Swapping side chains on a minibinder for a DUF1540 protein

The target is a DUF1540 domain-containing protein from Negativicutes, or possibly one domain of it: MDKIRCDVVSCAHNKDRACYANCVDIVGSSARDAQATNCGSFLNKAHYSQLTDNTLSSGSCDCLQCAVETCKYHDNHLCALGSIQVSGGAVDYYTYTQCSSFVCQD

The starting design is a 78-residue minibinder: QDEDEKDFERFLRINVFNIRHDFEQNNPKNATEELEEALEKEIKKIIKILKEQFEEFRRRKRRARGRSRRRRRRRRRQ

Folding the sequences together gives this model.
């Protein structure tokens, strides 16, 4: 299944609720909850031209990096999960996206 | 502040990297000088939009913090 599932339909990289960016980076290094995490690869399709449309790539994204050191699954800027869910719906800015797979480290 | 700026700078780098990658996928070989100039103009436009959105985000965050401090001061006076 796709490594990065995504419901952020306003993102230029979103196709069929999966991510087609070259690489995804999850930001929010000090997050205490999922809402404080964000997808750093978000690109609002309404603001960008055909030059930057990547839904034509050959496969869904398999490159995932994570800056969220407070997440239980964070390991050396990578994620220990086999897949993640990025959520936000039809948002217009990356701060309204989140990694729903985030679990705060005790 | 420092963490918001650190996250935003990372967001910019990843966005620019993905935009350039998408351009290469759509124009796989020997893009003309004119097409590359159009890409650079588009990247500059996108960076400007993202910086403006980041500054608006910071202004909204500062306003929210200021309202919280005013509520705490009113409580202490009572």
């Amino acid at each position: 299944m796709d490594k990065i599932r995504c419901d952020v339909v306003s993102c230029a990289h979103n196709k069929d609720r999966a991510c087609y960016a070259n690489c995804v980076d999850i930001v929010g290094s000090s997050a205490r909850d999922a809402q404080a995490t964000n997808c750093g690869s978000f690109l609002n399709k309404a603001h960008y031209s055909q030059l930057t449309d990547n839904t034509l790539s050959s496969g869904s994204c398999d490159c995932l990096q994570c800056a969220v050191e407070t997440c239980k699954y964070h390991d050396n800027h990578l994620c220990a999960l086999g897949s993640i869910q990025v959520s936000g719906g039809a948002v217009d800015y990356y701060t309204y996206t989140q990694c729903s797979s985030f679990v705060c480290q005790d | 502040q420092d963490e918001d700026e650190k996250d935003f700078e990372r967001f910019l780098r990843i966005n620019v990297f993905n935009i350039r990658h998408d351009f290469e996928q759509n124009n796989p070989k020997n893009a003309t000088e004119e097409l590359e100039e159009a890409l650079e103009k588009e990247i500059k436009k996108i960076i400007k939009i993202l910086k403006e959105q980041f500054e608006e985000f910071r202004r909204r965050k500062r306003r929210a913090r200021g309202r919280s401090r005013r509520r705490r001061r009113r409580r202490r006076r009572q």

The site consists mostly of target loops. The binder's first helix runs past the target's Ser30, Val27, Asp25 and Asn22, also meeting Gly40 to Leu43 and the loop around Thr52. Its second helix reaches the target's Tyr93 and Thr95.

The structures and binding effects described here, however plausible, are computed rather than measured. Each variant is made from the best design so far, the baseline, and compared with it.

The first swap, I19P, replaces an isoleucine in the first helix that rests against the target's Leu43 and Thr52. The variant ranks lower, with no reliable bound arrangement. Proline cannot donate a backbone hydrogen bond, so it probably distorts the helix that carries most of the interface.

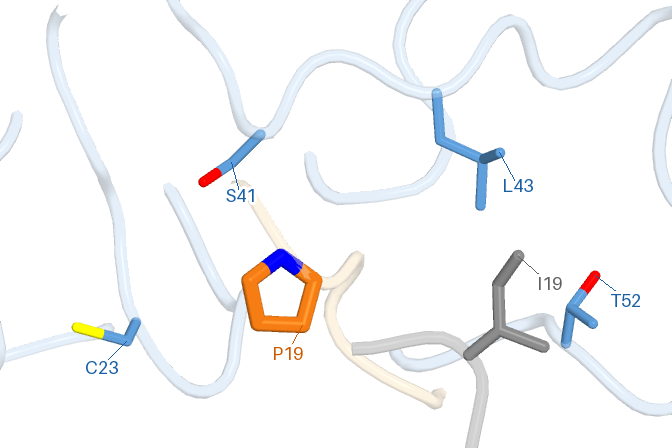
I19P overlaid on the baseline's pose, with the old side chain gray, the new one orange, and target residues Cys23, Ser41, Leu43 and Thr52 blue. Dashes in these pictures mark polar contacts in a single prediction; the description keeps to bonds found in a majority of the models.

D7L/I46V changes an aspartate lying against the target's Val27 and a second-helix isoleucine with no consistent partner. Predicted binding weakens. The binder's placement is uncertain, so contacts cannot show which swap is responsible.

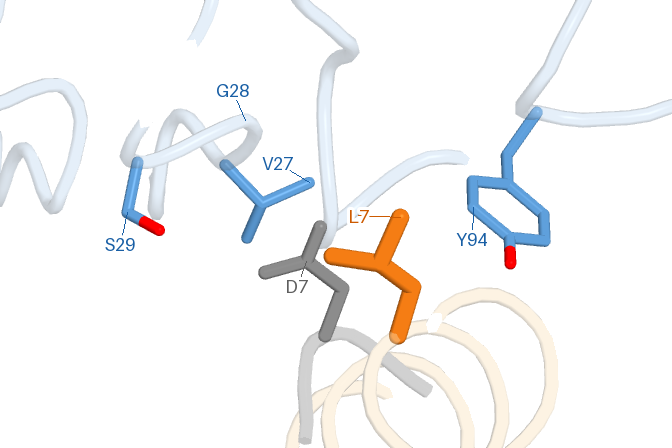
D7L beside the target's Val27, Gly28, Ser29 and Tyr94.

R10K alters a first-helix arginine that forms a salt bridge with the target's Asp25 and leans on Val27 and Ala67. It ranks higher and becomes the baseline. Of those partners the lysine keeps only Val27, while the binder's Ile14 gains the target's Gly40 and its Phe57 gains the target's Tyr93. Other contacts disappear, however, so the improvement has no clear explanation.

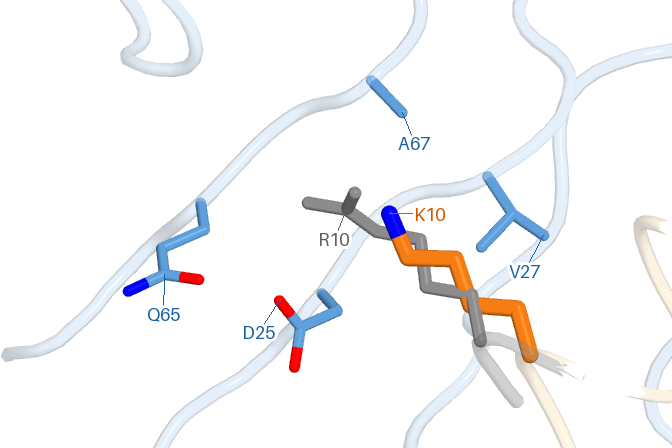
R10K with the target's Asp25, Val27, Gln65 and Ala67.

In the second helix, E42L replaces a glutamate that hydrogen-bonds to the target's Ser49. This variant is predicted to bind more weakly. Leucine only grazes the target's His47, Ser49 and Thr52, and its side chain cannot make the hydrogen bond. That is a likely cost, although contacts shift elsewhere too.

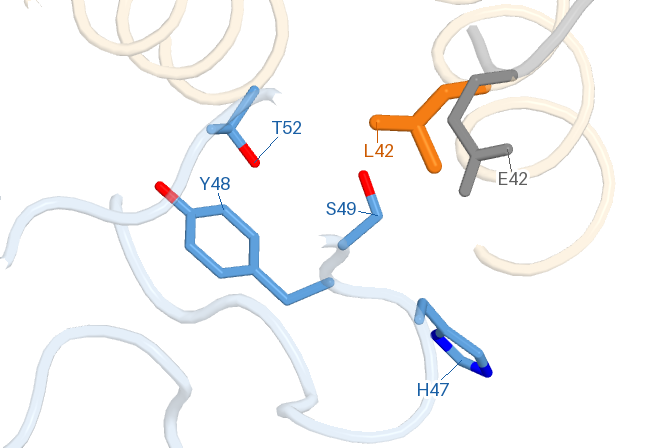
E42L near the target's His47, Tyr48, Ser49 and Thr52.

E3R/F8Q changes the start of the first helix, where the glutamate hydrogen-bonds to the target's Ser30 and the phenylalanine brushes Tyr93 and Tyr94. The pair ranks far lower and yields no dependable pose. The charge reversal, the loss of the ring, or both could be responsible.

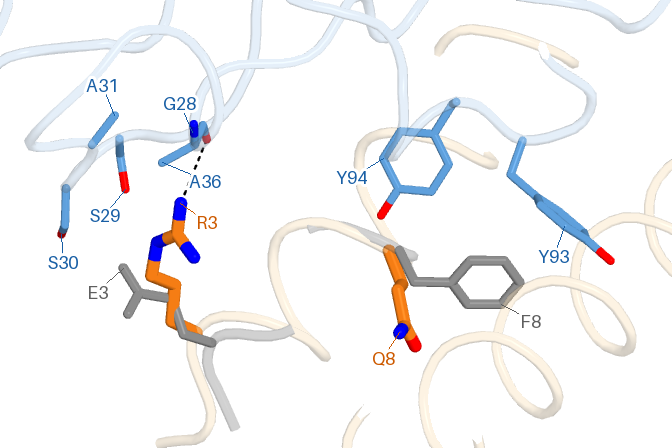
E3R/F8Q with target residues including Ser29, Ser30, Tyr93 and Tyr94.

At the helix's other end, N26A replaces an asparagine that hydrogen-bonds to the target backbone at Leu51 and Asp53. The result ranks lower. Alanine makes only glancing contact with that loop, which suggests that the position needs a polar group long enough to reach the backbone.

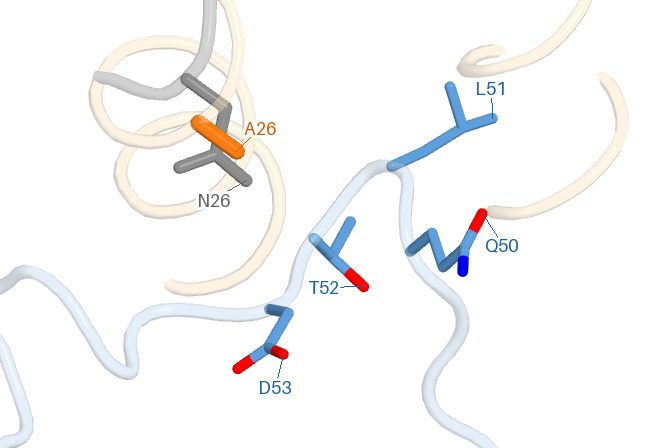
N26A beside the target loop from Gln50 to Asp53.

E3A/I19F/E42Q/Q53E spans both helices. In order, the old residues touch the target's Ser30, Thr52, Ser49, and Asp92 with Tyr93. Predicted binding is far weaker. On the binder, Ala3 and Gln42 lose the hydrogen bonds to the target serines, while Phe19 keeps the threonine contact. The new glutamate stays against the target's Tyr93 but bonds to His47 instead of the Asp92 backbone. The lost bonds may add up, but no swap can be singled out.

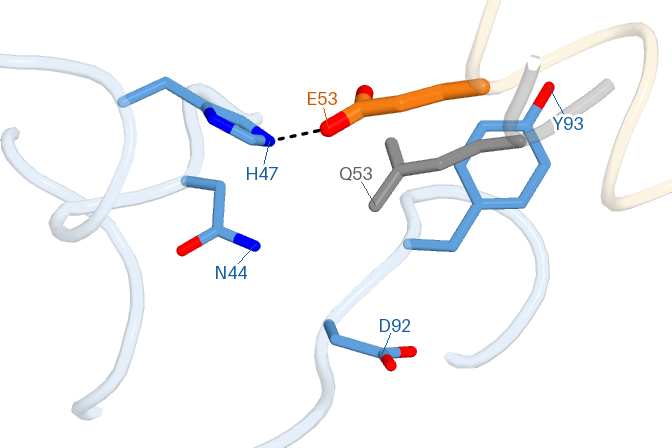
Q53E among the target's Asn44, His47, Asp92 and Tyr93.

K10R/I46T replaces the lysine resting on the target's Val27 and an isoleucine that skims Leu43 and His47. It ranks far below the baseline. Yet arginine recovers the salt bridge to the target's Asp25, and threonine skims the same residues as before, so the contacts explain little. Threonine, more polar and less suited to a helix, may unsettle the binder itself, but it is not tested alone.

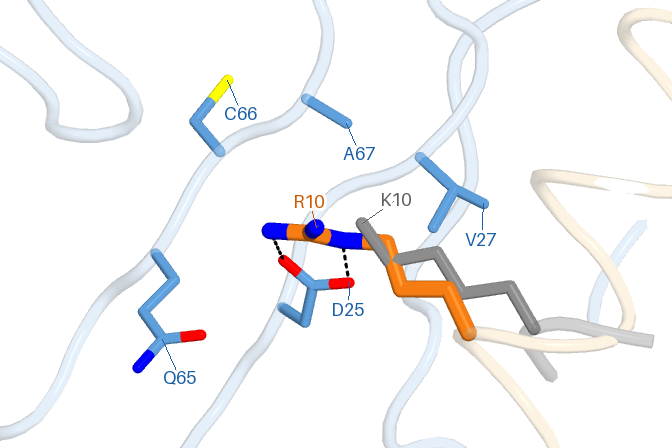
K10R with the target's Asp25, Val27 and Gln65 to Ala67.

In F11V/N15I/R58M/R76L, the old phenylalanine sits against the target's Gly40 and Tyr94, the asparagine bonds to the Phe42 backbone, and neither arginine has a lasting target contact. The ranking is about the same, and the baseline stays. Valine keeps the ring's partners and adds the target's Val27, while isoleucine meets Ser41 and Leu43. New nonpolar contact may offset the missing hydrogen bond.

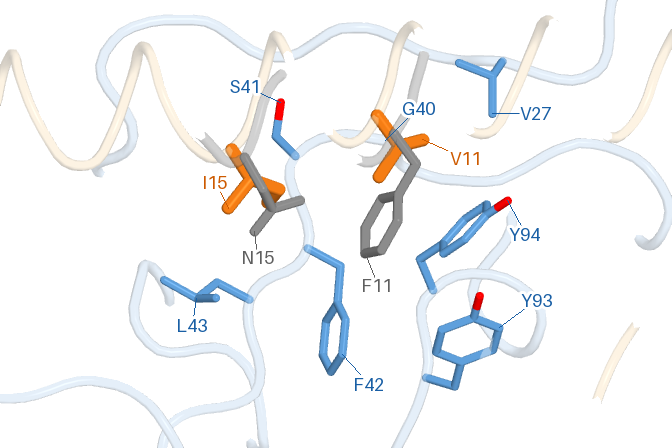
F11V/N15I with target residues including Val27, Gly40 to Leu43, and Tyr94.

F11H/N26K changes that same phenylalanine, along with the asparagine bonded to the target backbone at Leu51 and Asp53. The variant is predicted to bind more tightly, and both swaps carry forward. Histidine still lies against the target's Gly40 and Tyr94 and adds a hydrogen bond to the Gly40 backbone. Lysine bonds to the target backbone at Gln50 and rests on Asp53. A ring that can also hydrogen-bond seems well suited to exposed loop backbone, though the gain belongs to the pair.

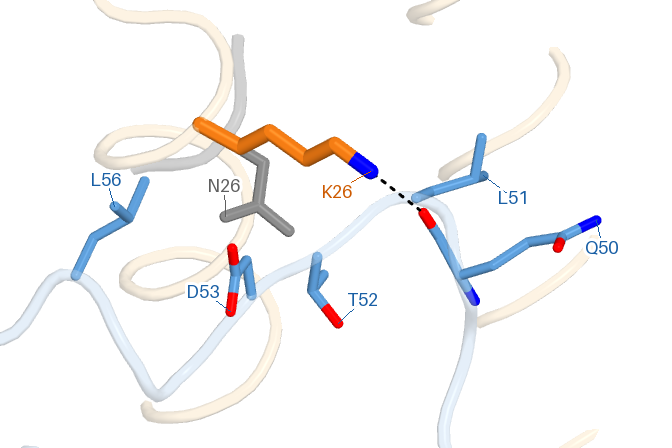
N26K alongside the target's Gln50 to Asp53 and Leu56.

E42L now returns on a baseline where the glutamate touches the target's Ser49 without a hydrogen bond. Predicted binding is essentially unchanged, and the swap is not kept. Leucine makes the same contact, which fits the idea that its earlier cost came from breaking that bond.

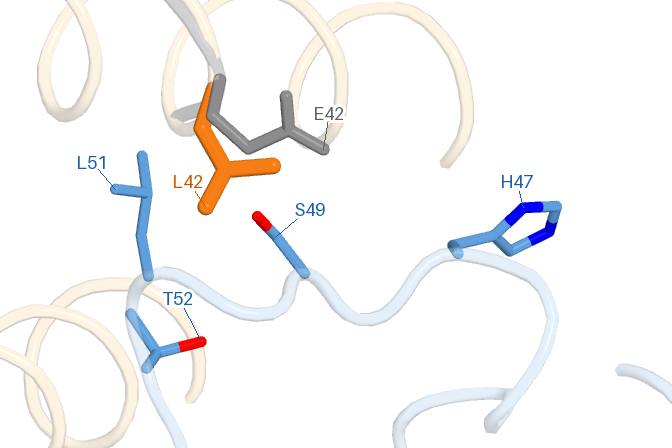
E42L near the target's His47, Ser49, Leu51 and Thr52.

K10R, on its own, replaces a lysine that now touches the target's Val27 and Ala67. It ranks higher and sets the new baseline. Arginine keeps both partners and restores the salt bridge to the target's Asp25, a plausible source of the gain. Since the opposite swap helped earlier, the preference appears to depend on the rest of the binder, which now includes His11 and Lys26.

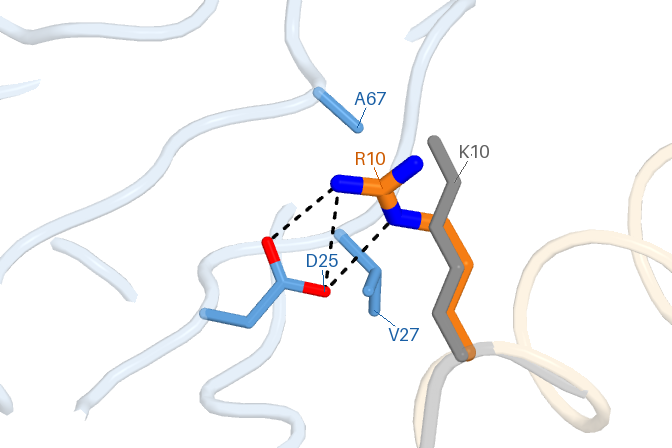
K10R with the target's Asp25, Val27 and Ala67.

Next comes F8H/H21M/Q25R/K45R. The old phenylalanine lies on the target's Tyr94, the histidine hydrogen-bonds to Asn22, the glutamine grazes Leu56, and the lysine has no regular partner. Predicted binding tightens, and all four swaps join the baseline. The binder's His8 bonds through its own backbone to the target's Tyr94, and the methionine rests on Asn22. Binder Arg25 bonds to that asparagine and touches the target's Ser57, while binder Arg45 bonds to the target backbone at His47. The arginines' reach may help, but individual contributions are unknown.

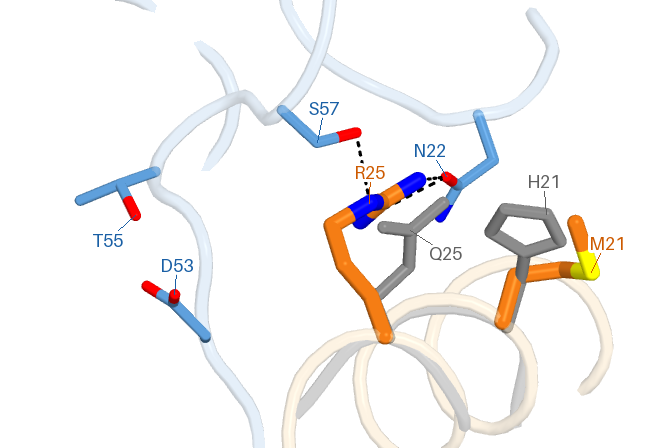
Q25R and H21M with the target's Asn22, Asp53, Thr55 and Ser57.

R60I replaces a second-helix arginine that hydrogen-bonds to the target's Tyr96. The variant ranks about level with the baseline and is not adopted. Isoleucine finds no stable contact, so this bond at the edge of the site probably contributes little.

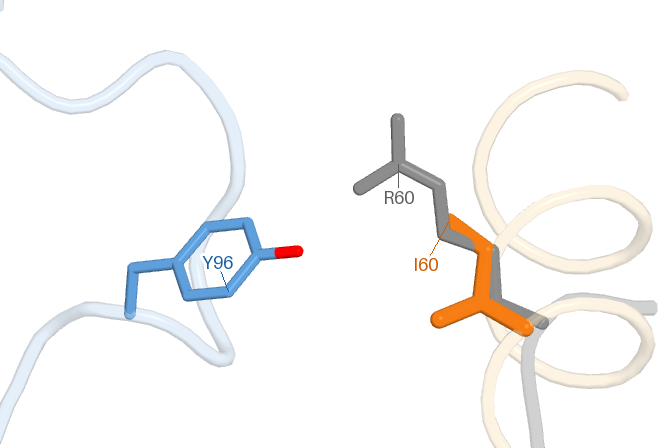
R60I beside the target's Tyr96.

R25N/L39A changes the arginine that meets the target's Asn22 and Ser57, plus a second-helix leucine that just reaches Leu51. Binding is predicted to be far weaker, with no trustworthy placement. Asparagine may be too short to replace the arginine, and alanine may leave a gap between the binder's helices, but the two effects cannot be separated.

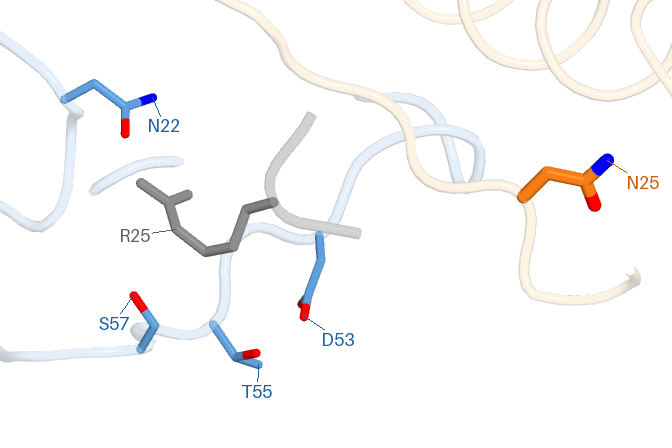
R25N overlaid on the baseline's pose, with the target's Asn22, Asp53, Thr55 and Ser57.

R10M/I46F replaces the arginine paired with the target's Asp25 and an isoleucine that now sits against His47. This pair ranks far lower, and its bound position is unresolved. Methionine cannot form the salt bridge, and phenylalanine may be too bulky for its spot. Either could contribute.

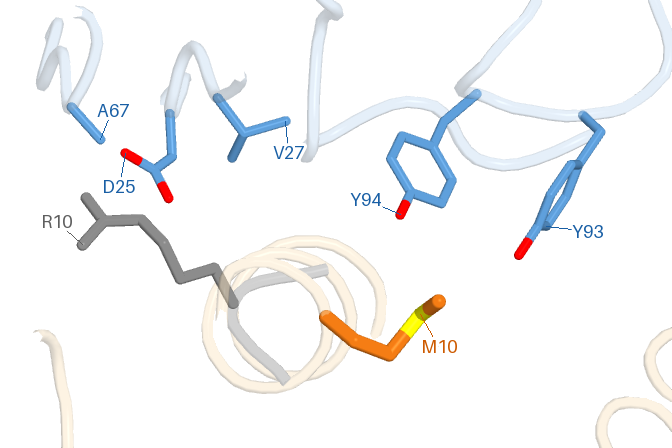
R10M overlaid on the baseline's pose, with the target's Asp25, Val27, Ala67, Tyr93 and Tyr94.

K26N restores the original residue in place of a lysine that bonds to the target's Gln50 backbone and touches Thr52 and Asp53. The ranking hardly moves, so lysine stays. Asparagine bonds to the target backbone at Asp53 and touches Leu56, apparently an equivalent way to hold this loop. That hints that F11H drove the earlier paired gain, though the baseline has changed since.

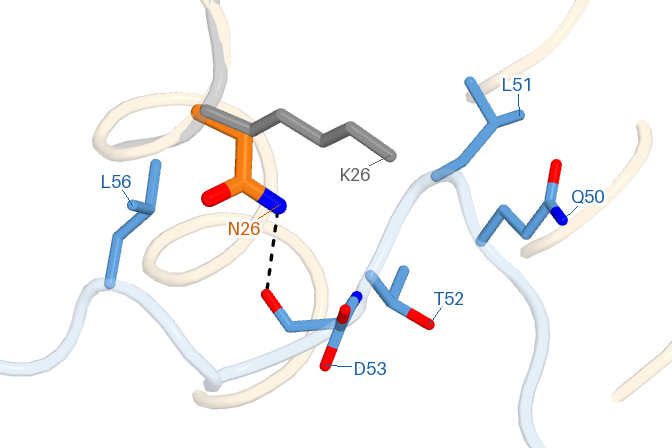
K26N alongside the target's Gln50 to Asp53 and Leu56.

I49R replaces a second-helix isoleucine lying against the target's His47. It is predicted to bind far more weakly, and no convincing complex emerges. A long, charged side chain probably fits poorly where a compact nonpolar one meets the histidine ring.

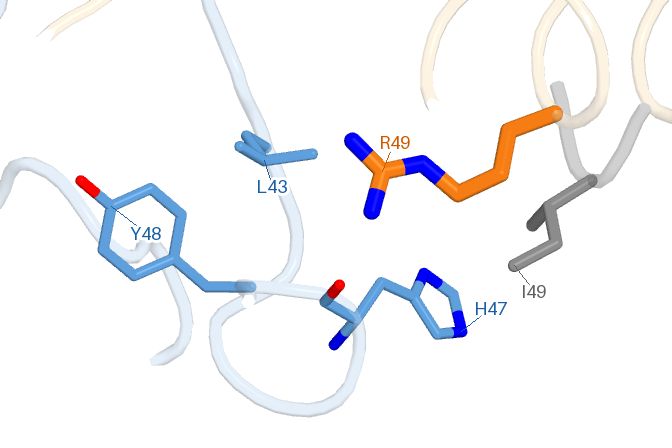
I49R overlaid on the baseline's pose, with the target's Leu43, His47 and Tyr48.

The best design overall carries F8H/F11H/H21M/Q25R/N26K/K45R, with the binder's original Arg10 back in place. It ranks far higher than the start, and its interface is predicted with confidence.

Its sequence is: QDEDEKDHERHLRINVFNIRMDFERKNPKNATEELEEALEKEIKRIIKILKEQFEEFRRRKRRARGRSRRRRRRRRRQ

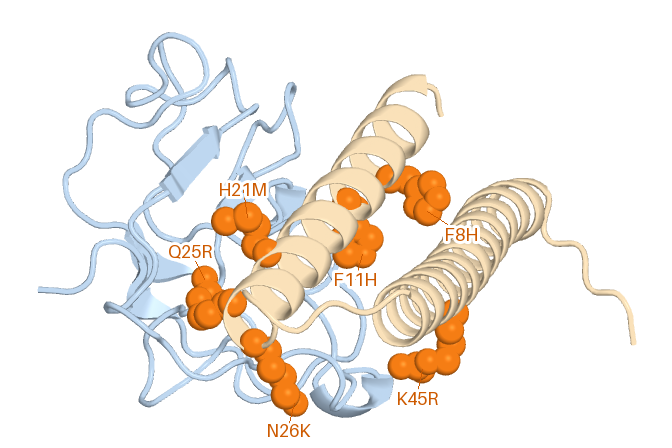
The whole final complex, with the target pale blue, the binder pale orange, and side chains that differ from the start shown as orange spheres.

The predictions favor a first helix that offers hydrogen bonds to the target's exposed loop backbone. The binder's Asp7, His11, Asn15, Asn18 and Lys26 all do this, while its Glu3 reaches the target's Ser29 and Ser30. Binder position 26 does about as well with asparagine as with lysine, and positions 11 and 15 tolerate nonpolar residues in one combination. Position 10 favors a positive side chain near the target's Asp25 and Val27, with arginine preferred once the binder has His11 and Lys26. Around the target's Asn22, the favored combination supplies nonpolar contact from binder Phe17 and Met21 and polar contact from binder Asn18, Asp22 and Arg25.

On the second helix, the predictions favor keeping isoleucines at positions 46 and 49 against the target's His47. The best design also places its Arg45 by that residue's backbone, and its Gln53 and Phe57 against the target's Tyr93, whereas its Arg60 appears dispensable. The clearest things to avoid in the binder are proline at 19, alanine at 26 and arginine at 49, along with leucine at 42 where glutamate bonds to the target's Ser49. Every variant that replaces the binder's Glu3 or Ile46 also ranks lower, although always with other swaps alongside.